Designing a minibinder against an Actinomycetota monooxygenase

The target is a monooxygenase from Actinomycetota: MTATREVGVDLQESGEDVRRMVTAIEKDNPGMRVTHLPGLIKVNSPGKLVIKRETIEDELGREWETHEFQLSIVSYYGNISDYDDDEIVISWDH

The starting minibinder is: MSEIERQVIKAIDYFKKNPKKKPSKKEIEFFSKLIELAKKNKKYPKNVMANLEFTLGGVLKLPNIPEEAYEILSNKLIEQLEQILDEIEN

In silico complex, binder last:
């Protein structure tokens, strides 16, 4: 059985909001791993990473739009394969 | 060779030559202009241009990131930009 290619994002450590976003993303991505580095939060997921607006809003306790995710990303590993008002998907699909 | 393709090549070369360097204001202006080119581009698929925009948006944050992370981030940026360039060329 071949190992699945990981995808991931490196988020700018900017305070409580990004930490709550990570909690939301963990809820939607079983098997996700989080690594804390100086100034960054690294998020890795096997094969696919899904960022859902609804879950983020629930964790933040306020409105949040998917295009705001760009404000948190420093870099990512994978391809943005779906991007609309409801979610962002990072995978190796082209 | 299109303008956006030429500019992506320049961005790749920059990071290969400067993997540990904090971008200057002039260099940030270059990356900001490339982001605007990506947003306005109608020739290439929207998903390819979105990936370019997100990748370069991260570059704009480098001045606020500790320099000890720069080499790792530069390597990731090069990999993403090379993937994007391949999709533009094909």
């Amino acid at each position: 059985m071949t190992a699945t290619r990981e995808v991931g994002v490196d988020l700018q450590e900017s305070g409580e909001d990004v930490r709550r976003m990570v909690t939301a993303i963990e809820k939607d991505n079983p098997g996700m791993r989080v690594t804390h580095l100086p100034g960054l939060i690294k998020v890795n997921s096997p094969g696919k990473l899904v960022i859902k607006r609804e879950t983020i809003e629930d964790e933040l306790g306020r409105e949040w739009e998917t295009h705001e995710f760009q404000l948190s990303i420093v870099s990512y590993y994978g391809n943005i394969s779906d991007y609309d008002d409801d979610e962002i998907v990072i995978s190796w699909d082209h | 060779m299109s303008e956006i393709e030429r500019q992506v090549i320049k961005a790749i070369d920059y990071f290969k030559k400067n993997p540990k360097k904090k971008p200057s204001k002039k260099e940030i202006e270059f990356f900001s202009k490339l982001i605007e080119l990506a947003k306005k581009n109608k020739k290439y698929p929207k998903n390819v241009m979105a990936n370019l925009e997100f990748t370069l948006g991260g570059v704009l944050k480098l001045p606020n990131i500790p320099e000890e992370a720069y080499e790792i981030l530069s390597n990731k940026l090069i990999e993403q930009l090379e993937q994007i360039l391949d999709e533009i060329e094909n």

Nothing here is measured in a lab: the structures are predicted, and each effect is judged by how a model rates the interface.

The first mutant, E53H+I65H, scores below the starting design. Originally, Glu53 on the binder's helix 3 hydrogen bonds through its backbone to target Gln70, and Ile65 in the following loop rests against target Val74. A polar histidine may be a poor partner for that valine, but the model cannot place this mutant reliably, and neither replacement is tested alone. The starting sequence remains the working design.

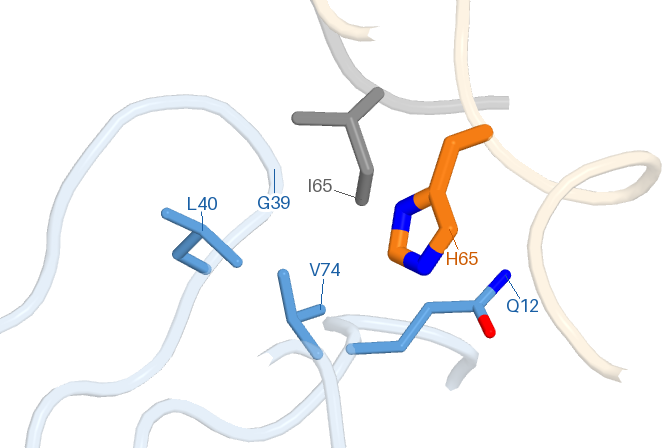
I65H beside target Gln12, Leu40 and Val74, with the old side chain in gray, the new one in orange and target residues in blue. In every panel, a dashed line is a polar contact in that particular model; the text counts only contacts that most of the models share.

K76Y+Q80E gives a large predicted loss and is dropped. On the binder's helix 4, Lys76 forms a salt bridge with target Asp10, while Gln80 hydrogen bonds to the backbone of target Tyr76 and Gly78. Tyrosine lacks the positive charge, and a charged glutamate cannot donate hydrogen bonds as an amide does. Either could matter, and the mutant has no dependable binding geometry to inspect.

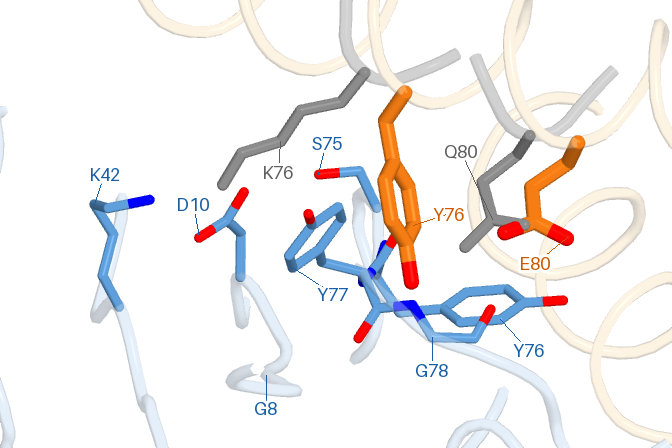
K76Y+Q80E overlaid on the earlier pose, near target Asp10, Lys42, Tyr76 and Gly78.

A69Y is computed to be favorable and enters the working design. Ala69 on the binder's helix 4 hardly reaches target Leu40, whereas tyrosine lies against it and hydrogen bonds to the backbone of target Pro38. The longer reach apparently outweighs what is lost elsewhere: binder Glu53 gives up its bond to target Gln70, and binder Pro66 moves off target Pro38 and Gly39.

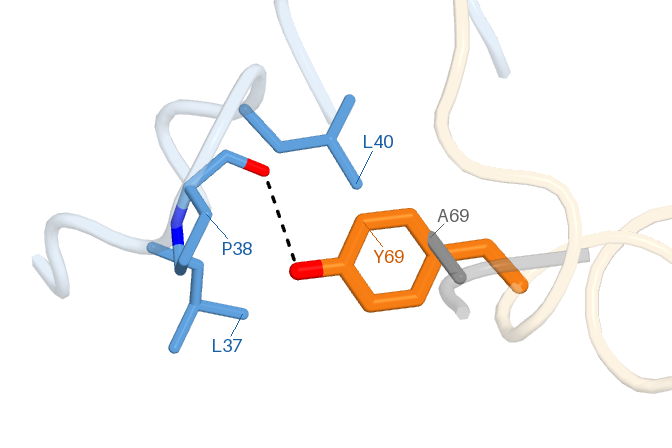
A69Y with target Leu37, Pro38 and Leu40.

With K61G, the binder is far less likely to bind, by the model, so the lysine stays. Lys61 on helix 3 lies along the target stretch from Leu71 to Val74 and hydrogen bonds to the backbone of target Gln70, Leu71 and Ile73. An amino group suits the exposed carbonyls at the end of a helix such as this one. Glycine removes the whole side chain, which probably explains why no convincing placement emerges.

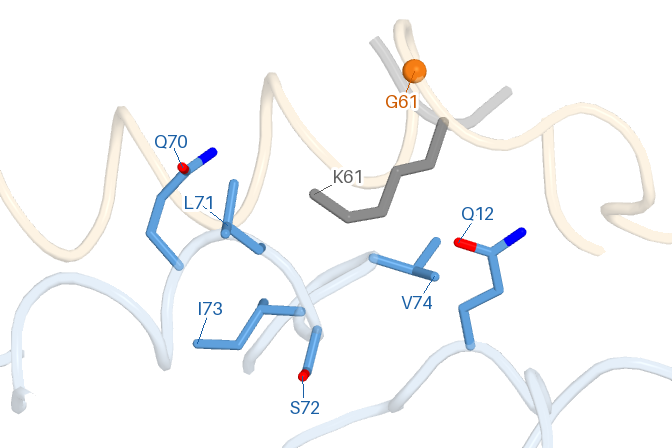
K61G overlaid on the earlier pose, with target Gln12 and Gln70 through Val74.

G58I underperforms in silico and is set aside. Gly58 on the binder's helix 3 only grazes target Gln70, Ile73 and Val74, and isoleucine makes real contact with target Val74 and Ser75. Although a few other contacts appear, binder Tyr69 loses target Leu40, binder Leu73 loses target Val74, and the salt bridge to target Asp10 breaks. The branched side chain may act as a wedge that displaces helix 4.

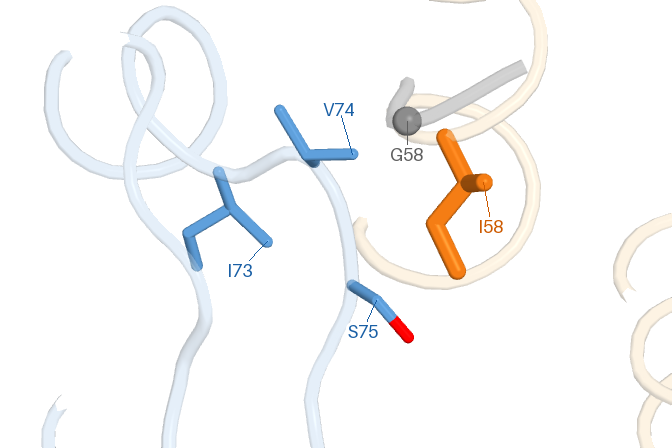
G58I with target Ile73, Val74 and Ser75.

K76I+Q80N scores far below the working design and is discarded. Isoleucine cannot reproduce the binder's salt bridge to target Asp10, and asparagine has less reach than glutamine toward the backbone of target Tyr76 and Gly78. The predicted complex is too uncertain to show new contacts, and this pair alone cannot tell us which replacement costs more.

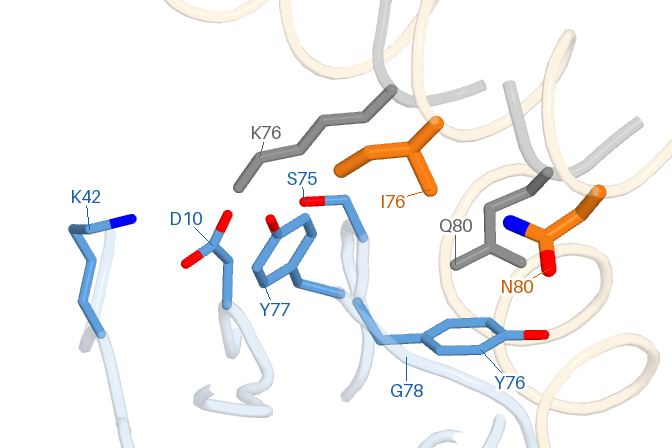
K76I+Q80N overlaid on the earlier pose, near target Asp10, Lys42, Tyr76 and Gly78.

E79F brings a predicted gain and is kept. Glu79 on the binder's helix 4 has no consistent partner, while phenylalanine settles against target Tyr77 and Trp92. Binder Ile65 also picks up target Gln12. The likely benefit is that an idle polar position now covers an aromatic patch of the target.

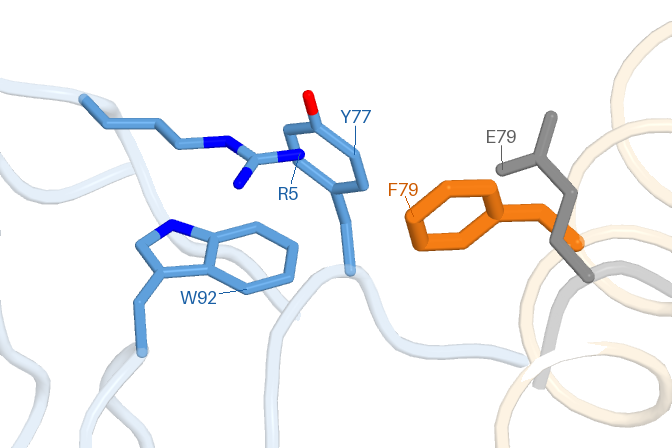
E79F with target Arg5, Tyr77 and Trp92.

T55F is computed to be strongly unfavorable, and threonine is retained. Thr55 on the binder's helix 3 hydrogen bonds to target Tyr76. A phenyl ring cannot make that bond and may be too large for the space, although the model offers no trustworthy arrangement in which to check for crowding.

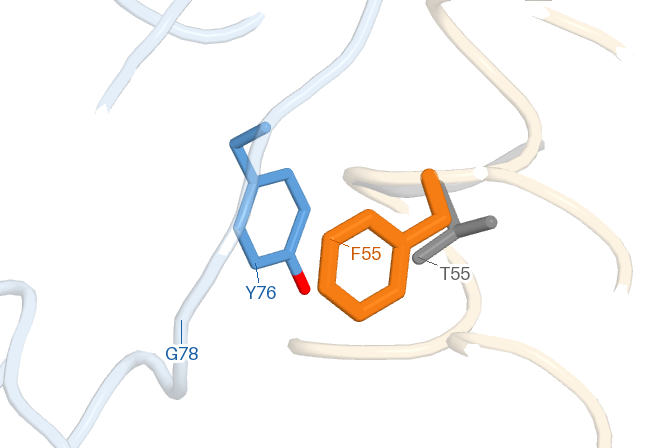
T55F overlaid on the earlier pose, with target Tyr76 and Gly78.

N47K outperforms the working design in silico and is carried forward. Asn47 on the binder's helix 3 makes no lasting contact, but lysine reaches target Ser81, lying against it and hydrogen bonding to its backbone. A longer, flexible donor seems to extend the interface at this edge.

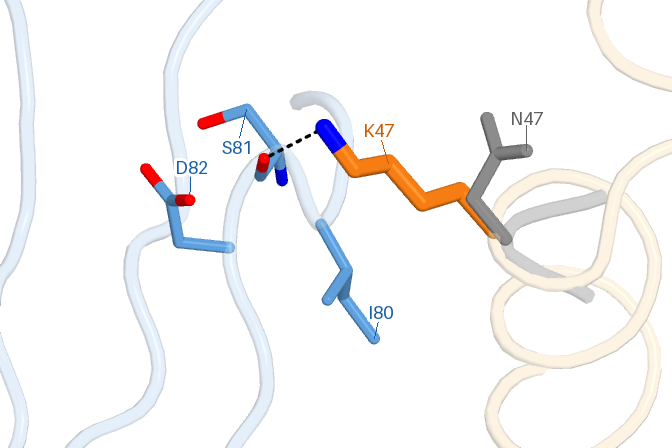
N47K with target Ile80, Ser81 and Asp82.

G57A produces a large predicted gain and joins the working design. Gly57 on the binder's helix 3 only brushes target Gln70, and the added methyl group now sits against it. Binder Glu53 gains a hydrogen bond to that same glutamine, binder Gln80 gains one to the backbone of target Tyr76, and binder Lys61 meets target Gln12, while binder Phe54 loses touch with target Tyr76. Alanine plausibly fills a small gap and steadies the helix, since it favors helical structure much more than glycine does.

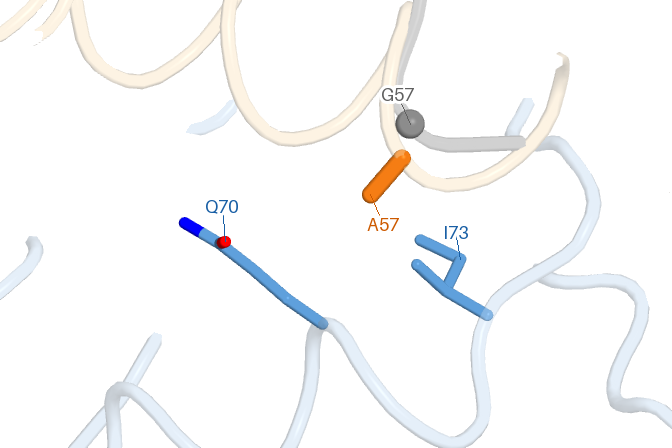
G57A with target Gln70 and Ile73.

K61Y scores far below the working design and is not kept. Binder Lys61 hydrogen bonds to the backbone of target Gln70 and Ile73 and nestles among target Gln12, Leu71, Ser72 and Ile73. Tyrosine manages only a glancing contact with Gln12. Taken with K61G, this suggests that the site needs lysine's slender chain and charged tip, and that bulk is no substitute.

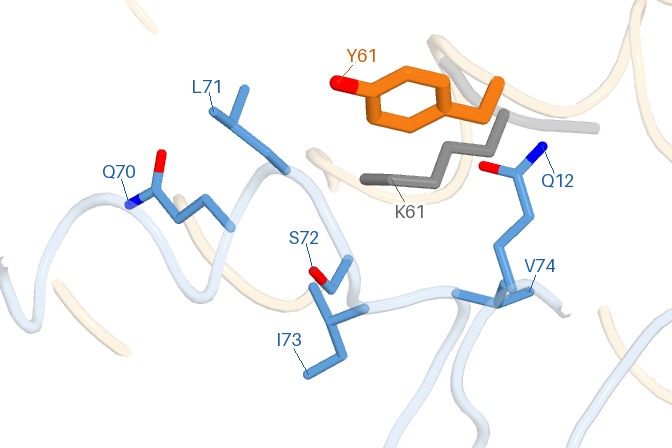
K61Y with target Gln12 and Gln70 through Val74.

E53Q leaves the prediction essentially unchanged, so glutamate stays. Glu53 on the binder's helix 3 hydrogen bonds to target Gln70, which the glutamine scarcely contacts. That bond apparently contributes little, perhaps because water can take its place.

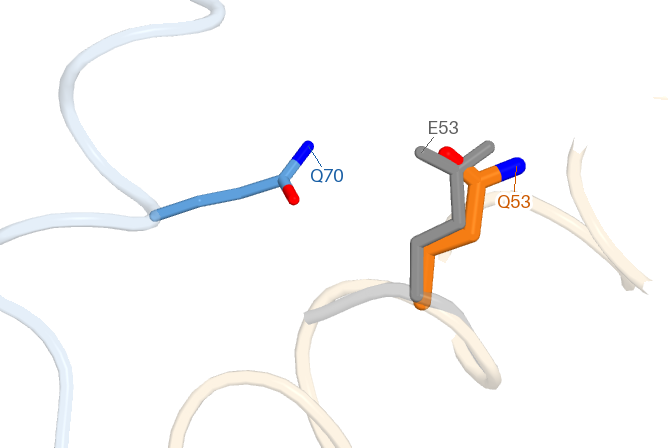
E53Q with target Gln70.

N75D scores about level with the working design and is not adopted. Neither asparagine nor aspartate at this position on the binder's helix 4 engages the target consistently, so the new charge presumably has little to attract or repel.

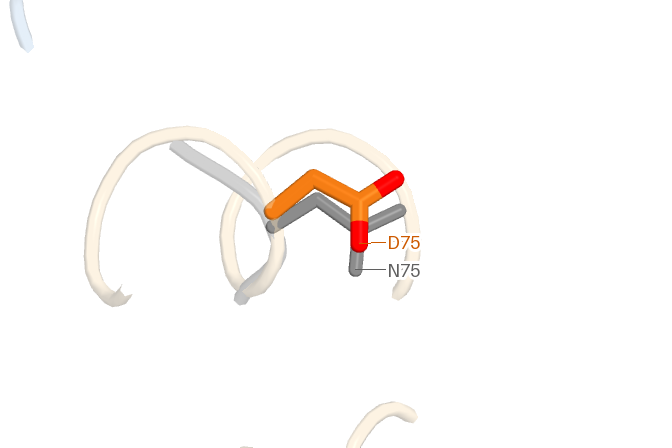
N75D, with no target residue near enough to be drawn.

P66M is computed to be roughly neutral, and proline remains. In the binder's loop, Pro66 touches target Gly39, while methionine touches the neighboring Pro38 instead. This looks like an even trade between peripheral contacts.

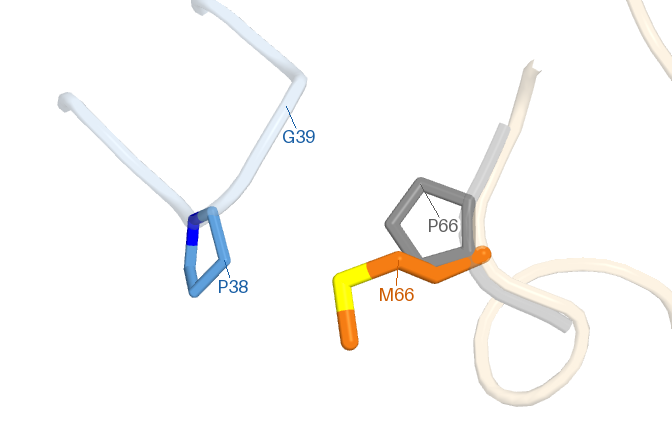
P66M with target Pro38 and Gly39.

I72E+Q80N is more likely to bind, by the model, and both helix 4 replacements are carried forward. Binder Ile72 has no regular partner, whereas glutamate forms a salt bridge with target Lys42, despite lying near the like-charged target Asp10. Binder Asn80 still rests on target Tyr76 and bonds to its backbone, but lacks glutamine's bond to target Gly78. Binder Leu73 also gains contact with target Asp10. The salt bridge is a plausible source of the gain, though no mutant isolates it. Seeing Q80N tolerated here hints that K76I was the costly half of the earlier pair, with the caveat that the backgrounds differ.

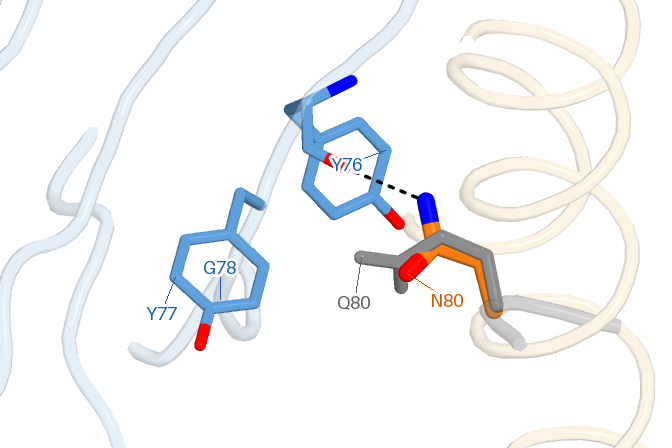
Q80N with target Tyr76, Tyr77 and Gly78.

F54W+K76H underperforms by a wide margin in silico and is rejected. Phe54 on the binder's helix 3 occupies a largely hydrophobic pocket formed by target Phe69, Gln70, Ile73, Ile80, Tyr83 and Ile88. Tryptophan keeps these neighbors and adds target Tyr76. On helix 4, histidine hydrogen bonds to target Ser75 and touches target Tyr77, but lysine's salt bridge to target Asp10 is gone. Binder Ala50, Pro66 and Asn80 lose packing contacts, while binder Lys61 and Phe79 gain some. The missing charge, a shift forced by the larger ring, or both could be responsible.

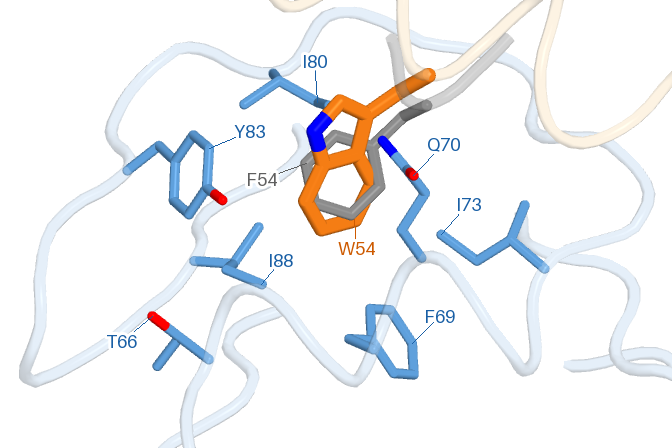
F54W with target Phe69, Gln70, Ile73, Ile80, Tyr83 and Ile88.

The best design of the series carries N47K+G57A+A69Y+I72E+E79F+Q80N and scores far above the start, with a confidently predicted interface. Its sequence is: MSEIERQVIKAIDYFKKNPKKKPSKKEIEFFSKLIELAKKNKKYPKKVMANLEFTLAGVLKLPNIPEEYYEELSNKLIFNLEQILDEIEN

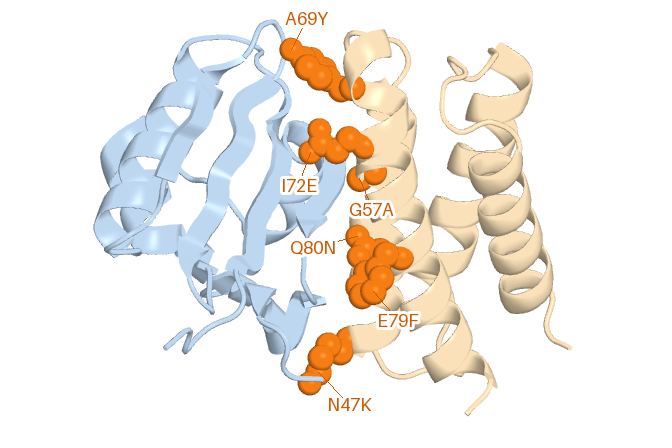
The whole final complex, with the target in pale blue, the binder in pale orange and side chains that differ from the start as orange spheres.

For this target, the predictions favor a binder that grips with helices 3 and 4. On helix 3, the clearest needs are lysine at 61, to bond to the target backbone around Gln70 and Ile73, and alanine at 57, against target Gln70. The small, polar Thr55 suits target Tyr76, and a long donor at 47 reaches target Ser81. Binder Phe54 fills the hydrophobic pocket and binder Asn51 hydrogen bonds to target Tyr76, Asn79 and Ile80, though neither is tested on its own.

On helix 4, the model prefers aromatic side chains at 69, against target Leu37, Pro38 and Leu40, and at 79, against target Trp92. The best design also matches target Lys42 and Asp10 with binder Glu72 and Lys76, and keeps an amide at 80 for the backbone of target Tyr76.

The predictions argue against a bulky side chain at binder position 55 or 58, and against replacing binder Lys61. Binder Lys76 also looks worth keeping, since every mutant lacking it shows a large predicted loss, although each carries a second replacement. Histidines at 53 and 65 together are disfavored, while binder positions 53, 66 and 75 accept the single replacements tried with little computed effect.